Side-chain replacements in a nanobody against a UPF0235 protein

The target is UPF0235 protein C15orf40 homolog isoform X1 from Corticium candelabrum, or possibly one domain of it: MSKKKKASSSVSEENDVDQSRMPVSELHGSITITVLAKPGAKQTAITEITSDGVSVQIAAPARDGDANAALVAFIAKVLAIRKSDVRLDKGSKSRLKTLSISSDAGLPVATILERLHSEIEKRS

The starting binder is a 118-residue nanobody: QVQLVESGGGLVQPGGSLRLSCAASGFTFGDYLMNWYRQVPGQGLEWVTSILWKHGSIYADSVKGRFTVSRDNPKSTVSLQMNSLKPEDTGVYYCMAQSLTTRSVKHWGQGTQVTVSS

The site includes a target helix carrying Ala110, Thr111, Glu114 and His117, the preceding loop around Pro108, strand residues Glu26, Ile49 and Thr50, and a loop around Met22. The binder's CDR2 and CDR3 loops reach the helix, CDR3 also meets Glu26, and framework residue Trp47 lies against the Met22 loop. Numbering is sequential along each chain and follows no antibody scheme.

All structures and binding effects here are computed, and none is measured. Each trial makes one or more replacements in the working design, the best binder so far.

Would Thr101→Ser + Ser104→Leu be preferred over the working design? No, the working design is predicted to bind better. In CDR3, Thr101 only grazes target Pro108, while Ser104 hydrogen-bonds to target Glu26. Leucine cannot make that bond, but the variant has no reliable pose and the two effects cannot be separated.

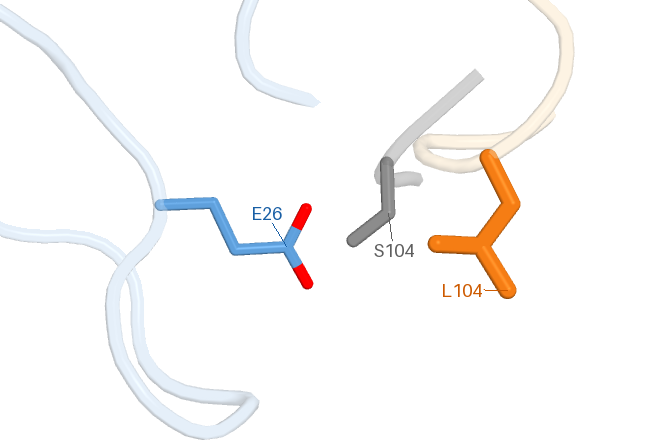
Ser104→Leu beside target Glu26, with the old side chain gray, the new one orange and target residues blue. Dashes in these pictures mark polar contacts in a single prediction; some don't hold up in repeat predictions, and the text doesn't count them.

Is Arg103→Pro likely to make the binder stickier? No, it is predicted to be less sticky. This CDR3 arginine forms a salt bridge with target Glu26, hydrogen-bonds to the backbone of target Gly29 and Ser103, and rests against the Pro108 loop. Proline lacks that reach and restricts the backbone, which may explain why no dependable pose emerges.

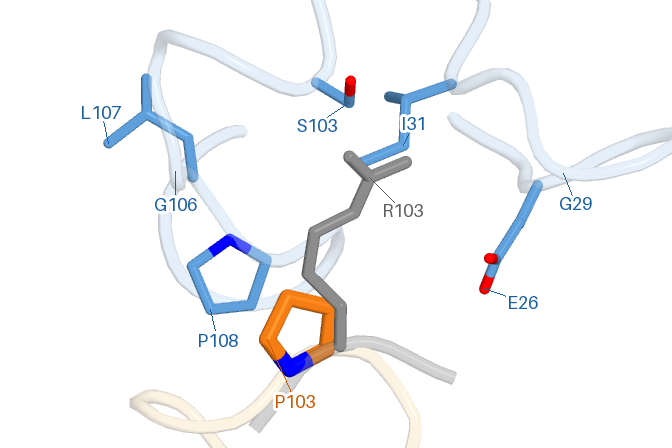
Arg103→Pro with target Glu26, Gly29, Ser103 and Pro108.

What should Ser50→Arg do to binding? The prediction is that it weakens it greatly. The CDR2 serine just brushes target Met22. The variant's placement is uncertain, but a long, charged side chain may be hard to fit beside this largely nonpolar patch.

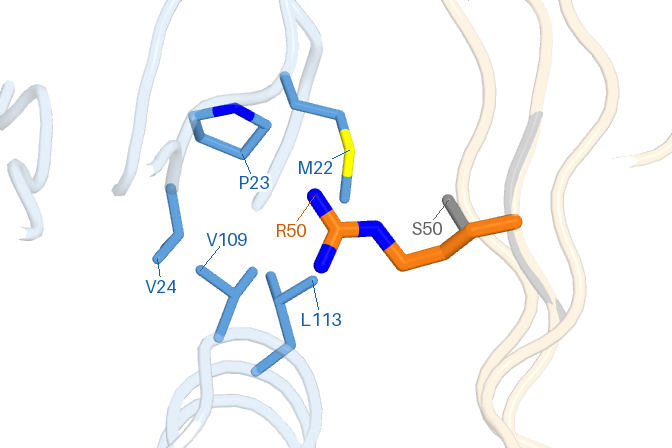
Ser50→Arg laid onto the earlier pose, near target Met22, Pro23, Val109 and Leu113.

Is it true that Thr102→Gly binds more poorly than the working design? Yes, according to the prediction. Thr102 in CDR3 has only a glancing contact with target Pro108, too little to explain the loss. Glycine may loosen the loop, though the variant gives no trustworthy pose to check.

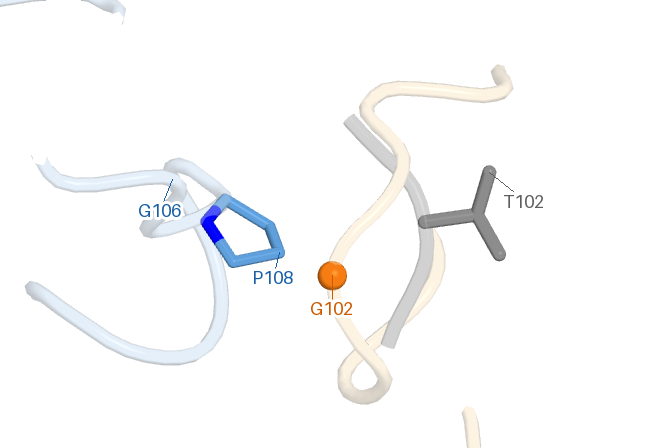
Thr102→Gly laid onto the earlier pose, near target Gly106 and Pro108.

What is the verdict on Leu52→His? It is predicted to be strongly detrimental. Leu52 in CDR2 packs against Glu114 and His117 on the target helix. No convincing pose is found with histidine, whose polar ring may be a poor substitute for a greasy side chain here.

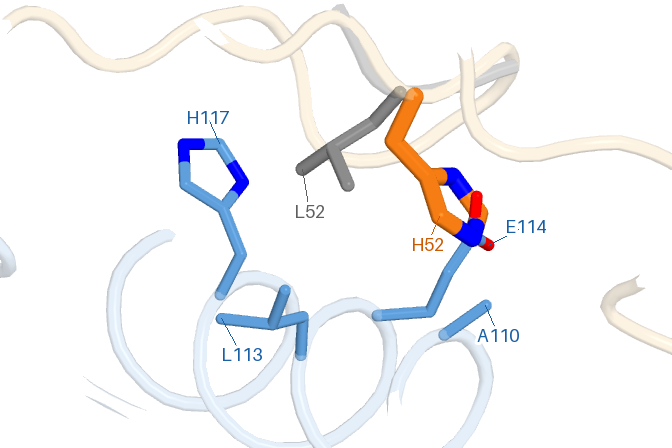
Leu52→His laid onto the earlier pose, facing target Leu113, Glu114 and His117.

Would Leu100→Trp + Arg103→Ser be favored over the working design? No, it is predicted to bind far less well. Leu100 in CDR3 sits against target Ala110 and Glu114, with a backbone hydrogen bond to Thr111. Tryptophan adds bulk there, while serine gives up the long reach of Arg103. The pose is unresolved, and neither replacement can be blamed alone.

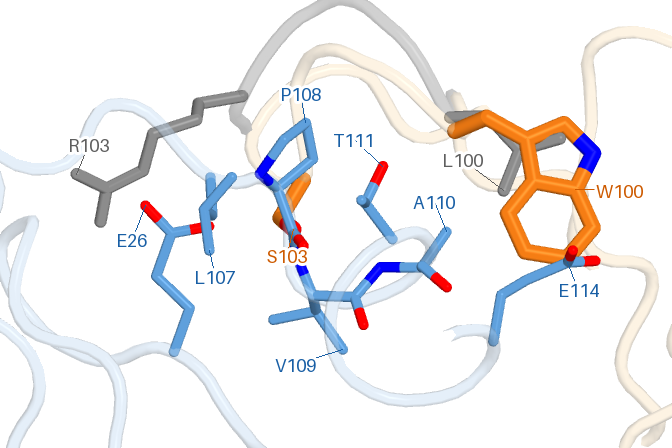
Leu100→Trp + Arg103→Ser laid onto the earlier pose, near target Glu26, Pro108, Ala110 and Glu114.

Is Leu100→Tyr likely to make the binder stickier? Yes, it is predicted to be stickier. Tyrosine keeps leucine's contacts, adds packing against target Thr111 and hydrogen-bonds to Glu114. A broad ring with a polar tip seems to suit this partly polar helix face. Meanwhile binder Trp47 trades packing on target Ser20 and Arg21 for Pro23. Tyr100 enters the working design.

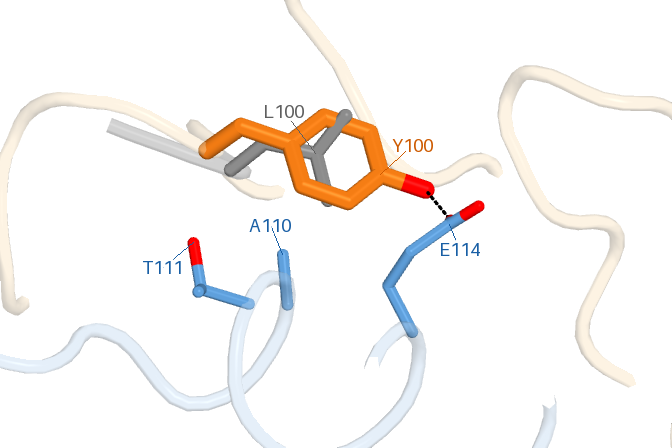
Leu100→Tyr with target Ala110, Thr111 and Glu114.

What might Ile58→Thr do to binding? It is expected to weaken it. Ile58 in CDR2 nestles against target Ile49 and His117. With threonine, the binder takes a different pose and this residue meets target Ile31 instead. The smaller, more polar side chain probably holds the original patch less well.

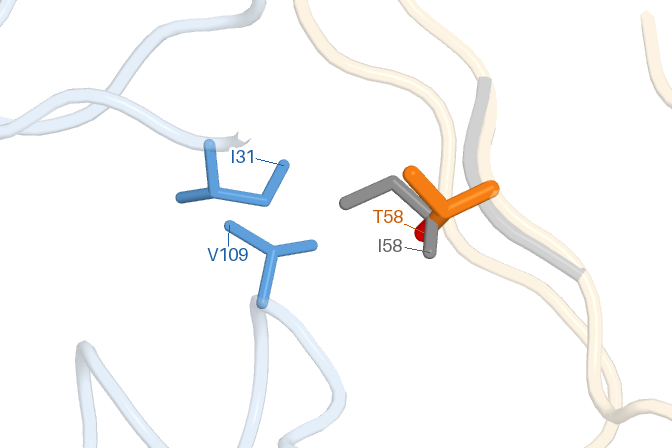
Ile58→Thr near target Ile31 and Val109, with the old binder laid onto the new pose.

Does Ser50→Gly bind more poorly than the working design? Yes, far more poorly in the prediction. The light touch on target Met22 disappears. Binder Trp47 also loses its backbone hydrogen bond to target Ser20 and its packing on Pro23, and binder Leu52 leaves target Glu114. Since arginine also fares badly, serine may fit a tight space while supporting its neighbors.

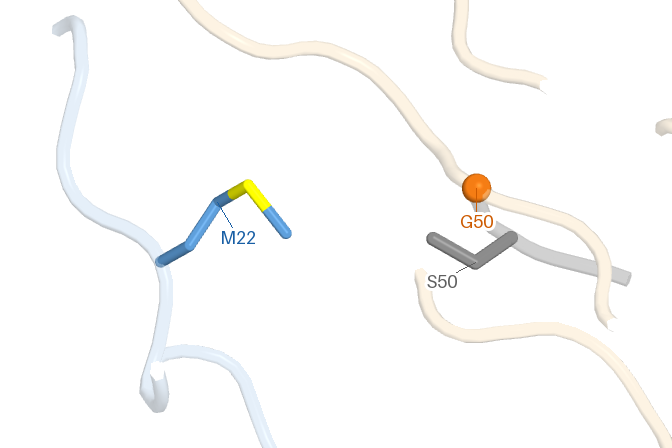
Ser50→Gly beside target Met22.

How does Thr101→Ile fare? Its predicted effect is neutral. Both residues merely skim target Pro108, so the extra hydrophobic surface apparently finds little to cover. Thr101 stays.

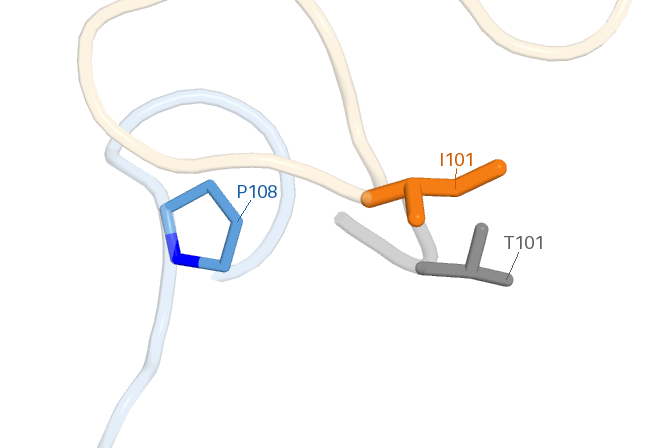
Thr101→Ile beside target Pro108.

Would Tyr100→Val be preferred over the working design? No, tyrosine is predicted to bind better. Valine retains target Ala110 and the backbone bond to Thr111, but loses the packing on Thr111 and all contact with Glu114, probably because it is too short. Elsewhere, binder Leu45 meets target Asp18, and binder Asp61 approaches the like-charged target Glu48.

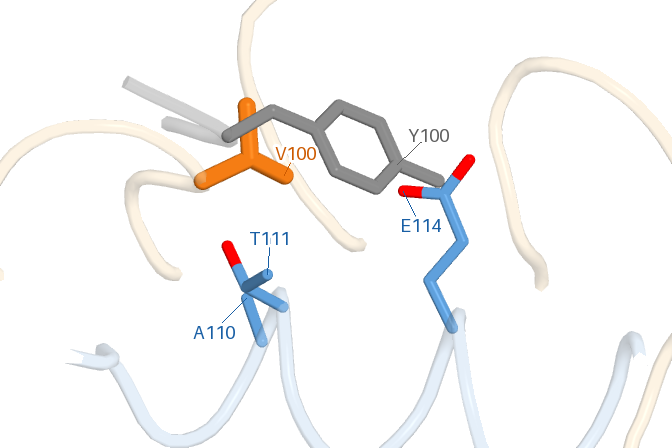
Tyr100→Val with target Ala110, Thr111 and Glu114.

Is Ser104→Thr likely to make the binder stickier? No, it is expected to be less sticky. Although threonine keeps a hydroxyl, the hydrogen bond to target Glu26 is lost and no lasting contact replaces it. The added methyl may keep the hydroxyl from lining up.

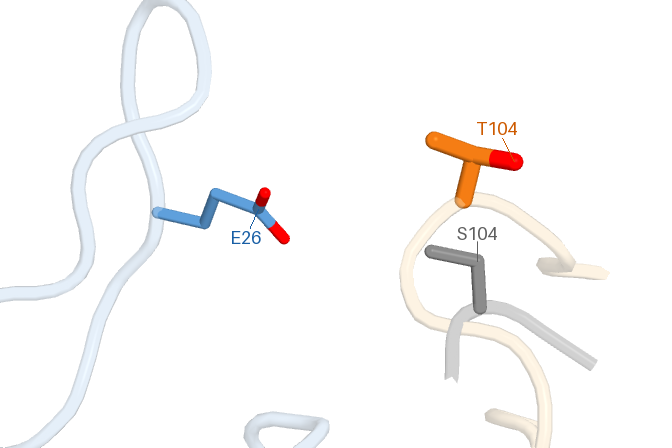
Ser104→Thr beside target Glu26.

What would Gln98→Asp do to binding? It is predicted to strengthen it greatly. Both versions of this CDR3 residue only brush target Val109 and Ala110, so local contacts do not explain the gain. Binder Tyr37 newly packs against target Ser20, and binder Trp47 against target Thr50, suggesting that a shorter side chain lets the framework settle. Asp98 is carried forward.

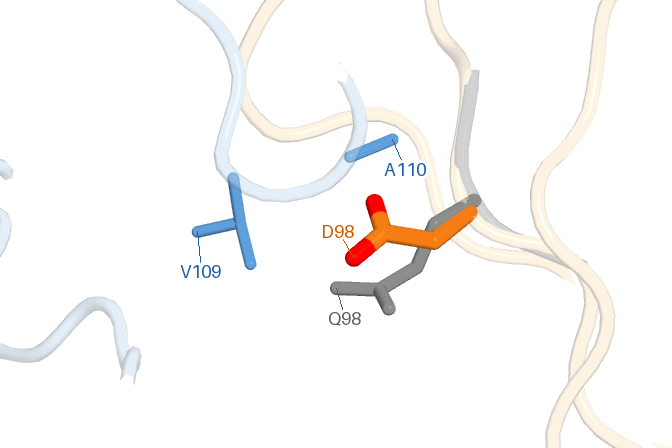
Gln98→Asp with target Val109 and Ala110.

Is it true that Leu52→Phe + His55→Gly binds more poorly than the working design? No, it is predicted to bind more strongly. Phenylalanine covers the same target residues as leucine, Leu113, Glu114 and His117, perhaps more fully. Glycine gives up the hydrogen bonds that His55, also in CDR2, makes to target Glu114 and His117. Binder Tyr100 loses its hydrogen bond to Glu114 too, and binder Asp61 nears target Glu48. The pair is kept, though neither replacement can take sole credit.

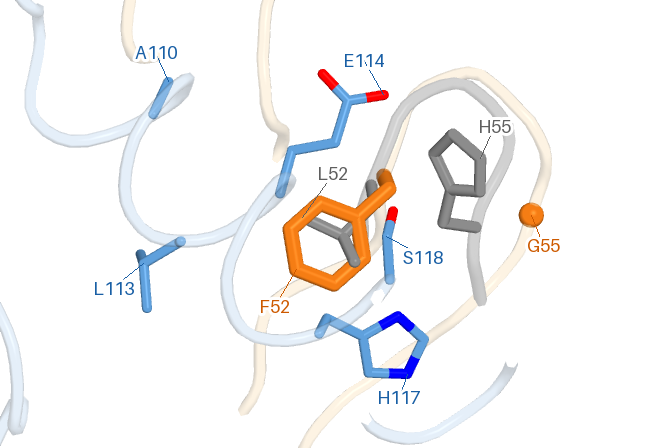
Leu52→Phe + His55→Gly with target Leu113, Glu114 and His117.

What is the verdict on Asp98→Ser? It is neutral in the prediction. Aspartate now packs against target Ala110, which serine touches only lightly. That serine does about as well suggests the earlier gain owes more to small size than to negative charge. Asp98 remains.

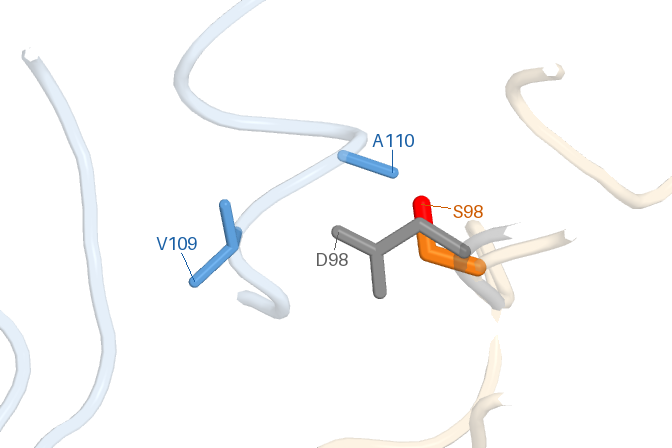
Asp98→Ser with target Val109 and Ala110.

Would Arg103→Ile be preferred over the working design? No, neither is predicted to bind better. Isoleucine gives up the salt bridge to target Glu26, the hydrogen bond to Gly29 and packing on target Ile31 and Ser103, but keeps Pro108 and adds Gly106. The charge therefore seems dispensable in this design, perhaps because nonpolar packing compensates in a way that proline earlier could not. Arg103 stays.

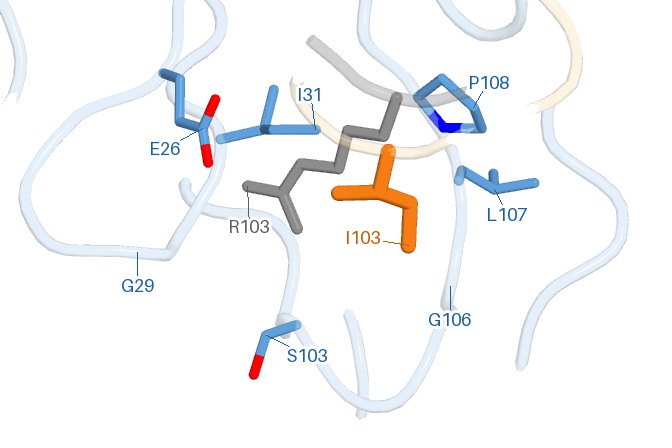
Arg103→Ile with target Glu26, Gly29, Gly106 and Pro108.

Is Tyr59→Val + Thr101→Trp likely to make the binder stickier? No, predicted binding is about unchanged. Before and after, binder position 59 in CDR2 only skirts target Ile49, Thr50 and Ser51, and position 101 grazes target Pro108. Both appear to lie at the margins of the interface, and the pair is not adopted.

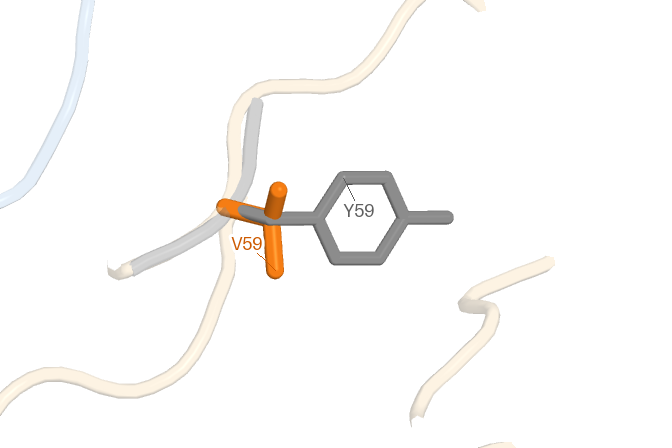
Tyr59→Val, with no target residue close enough to be drawn.

The best design overall carries Leu52→Phe + His55→Gly + Gln98→Asp + Leu100→Tyr. It has a confidently modelled interface and is predicted to bind far better than the starting nanobody: QVQLVESGGGLVQPGGSLRLSCAASGFTFGDYLMNWYRQVPGQGLEWVTSIFWKGGSIYADSVKGRFTVSRDNPKSTVSLQMNSLKPEDTGVYYCMADSYTTRSVKHWGQGTQVTVSS

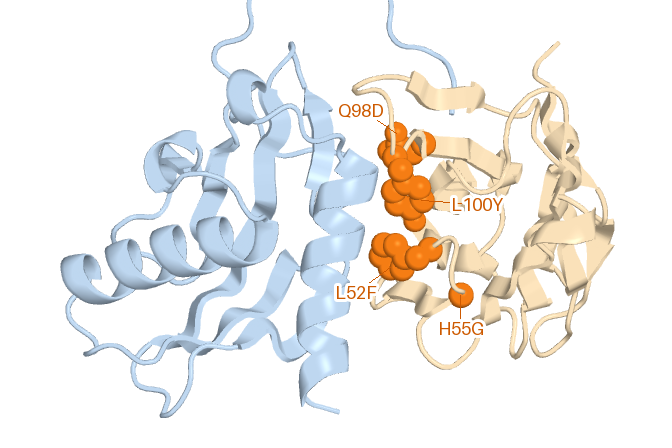
The whole final complex, with the target pale blue, the binder pale orange and side chains that differ from the start as orange spheres.

The predictions favor a binder that covers the target helix with large, mostly nonpolar side chains. Tyr100 spans target Ala110 to Glu114, Phe52 (tested only together with Gly55) covers Leu113, Glu114 and His117, and Ile58 links His117 to Ile49. Binder Trp47 and Tyr37 rest on the target's Met22 loop, although neither is varied.

Around these, the predictions favor small residues: serine at binder position 50, aspartate or serine at 98, and serine at 104 to hydrogen-bond with target Glu26. Position 103 accepts arginine or isoleucine against target Pro108, while 101, and probably 59, leave room for variation. They disfavor arginine or glycine at 50, histidine at 52, threonine at 58 or 104, valine at 100, glycine at 102 and proline at 103.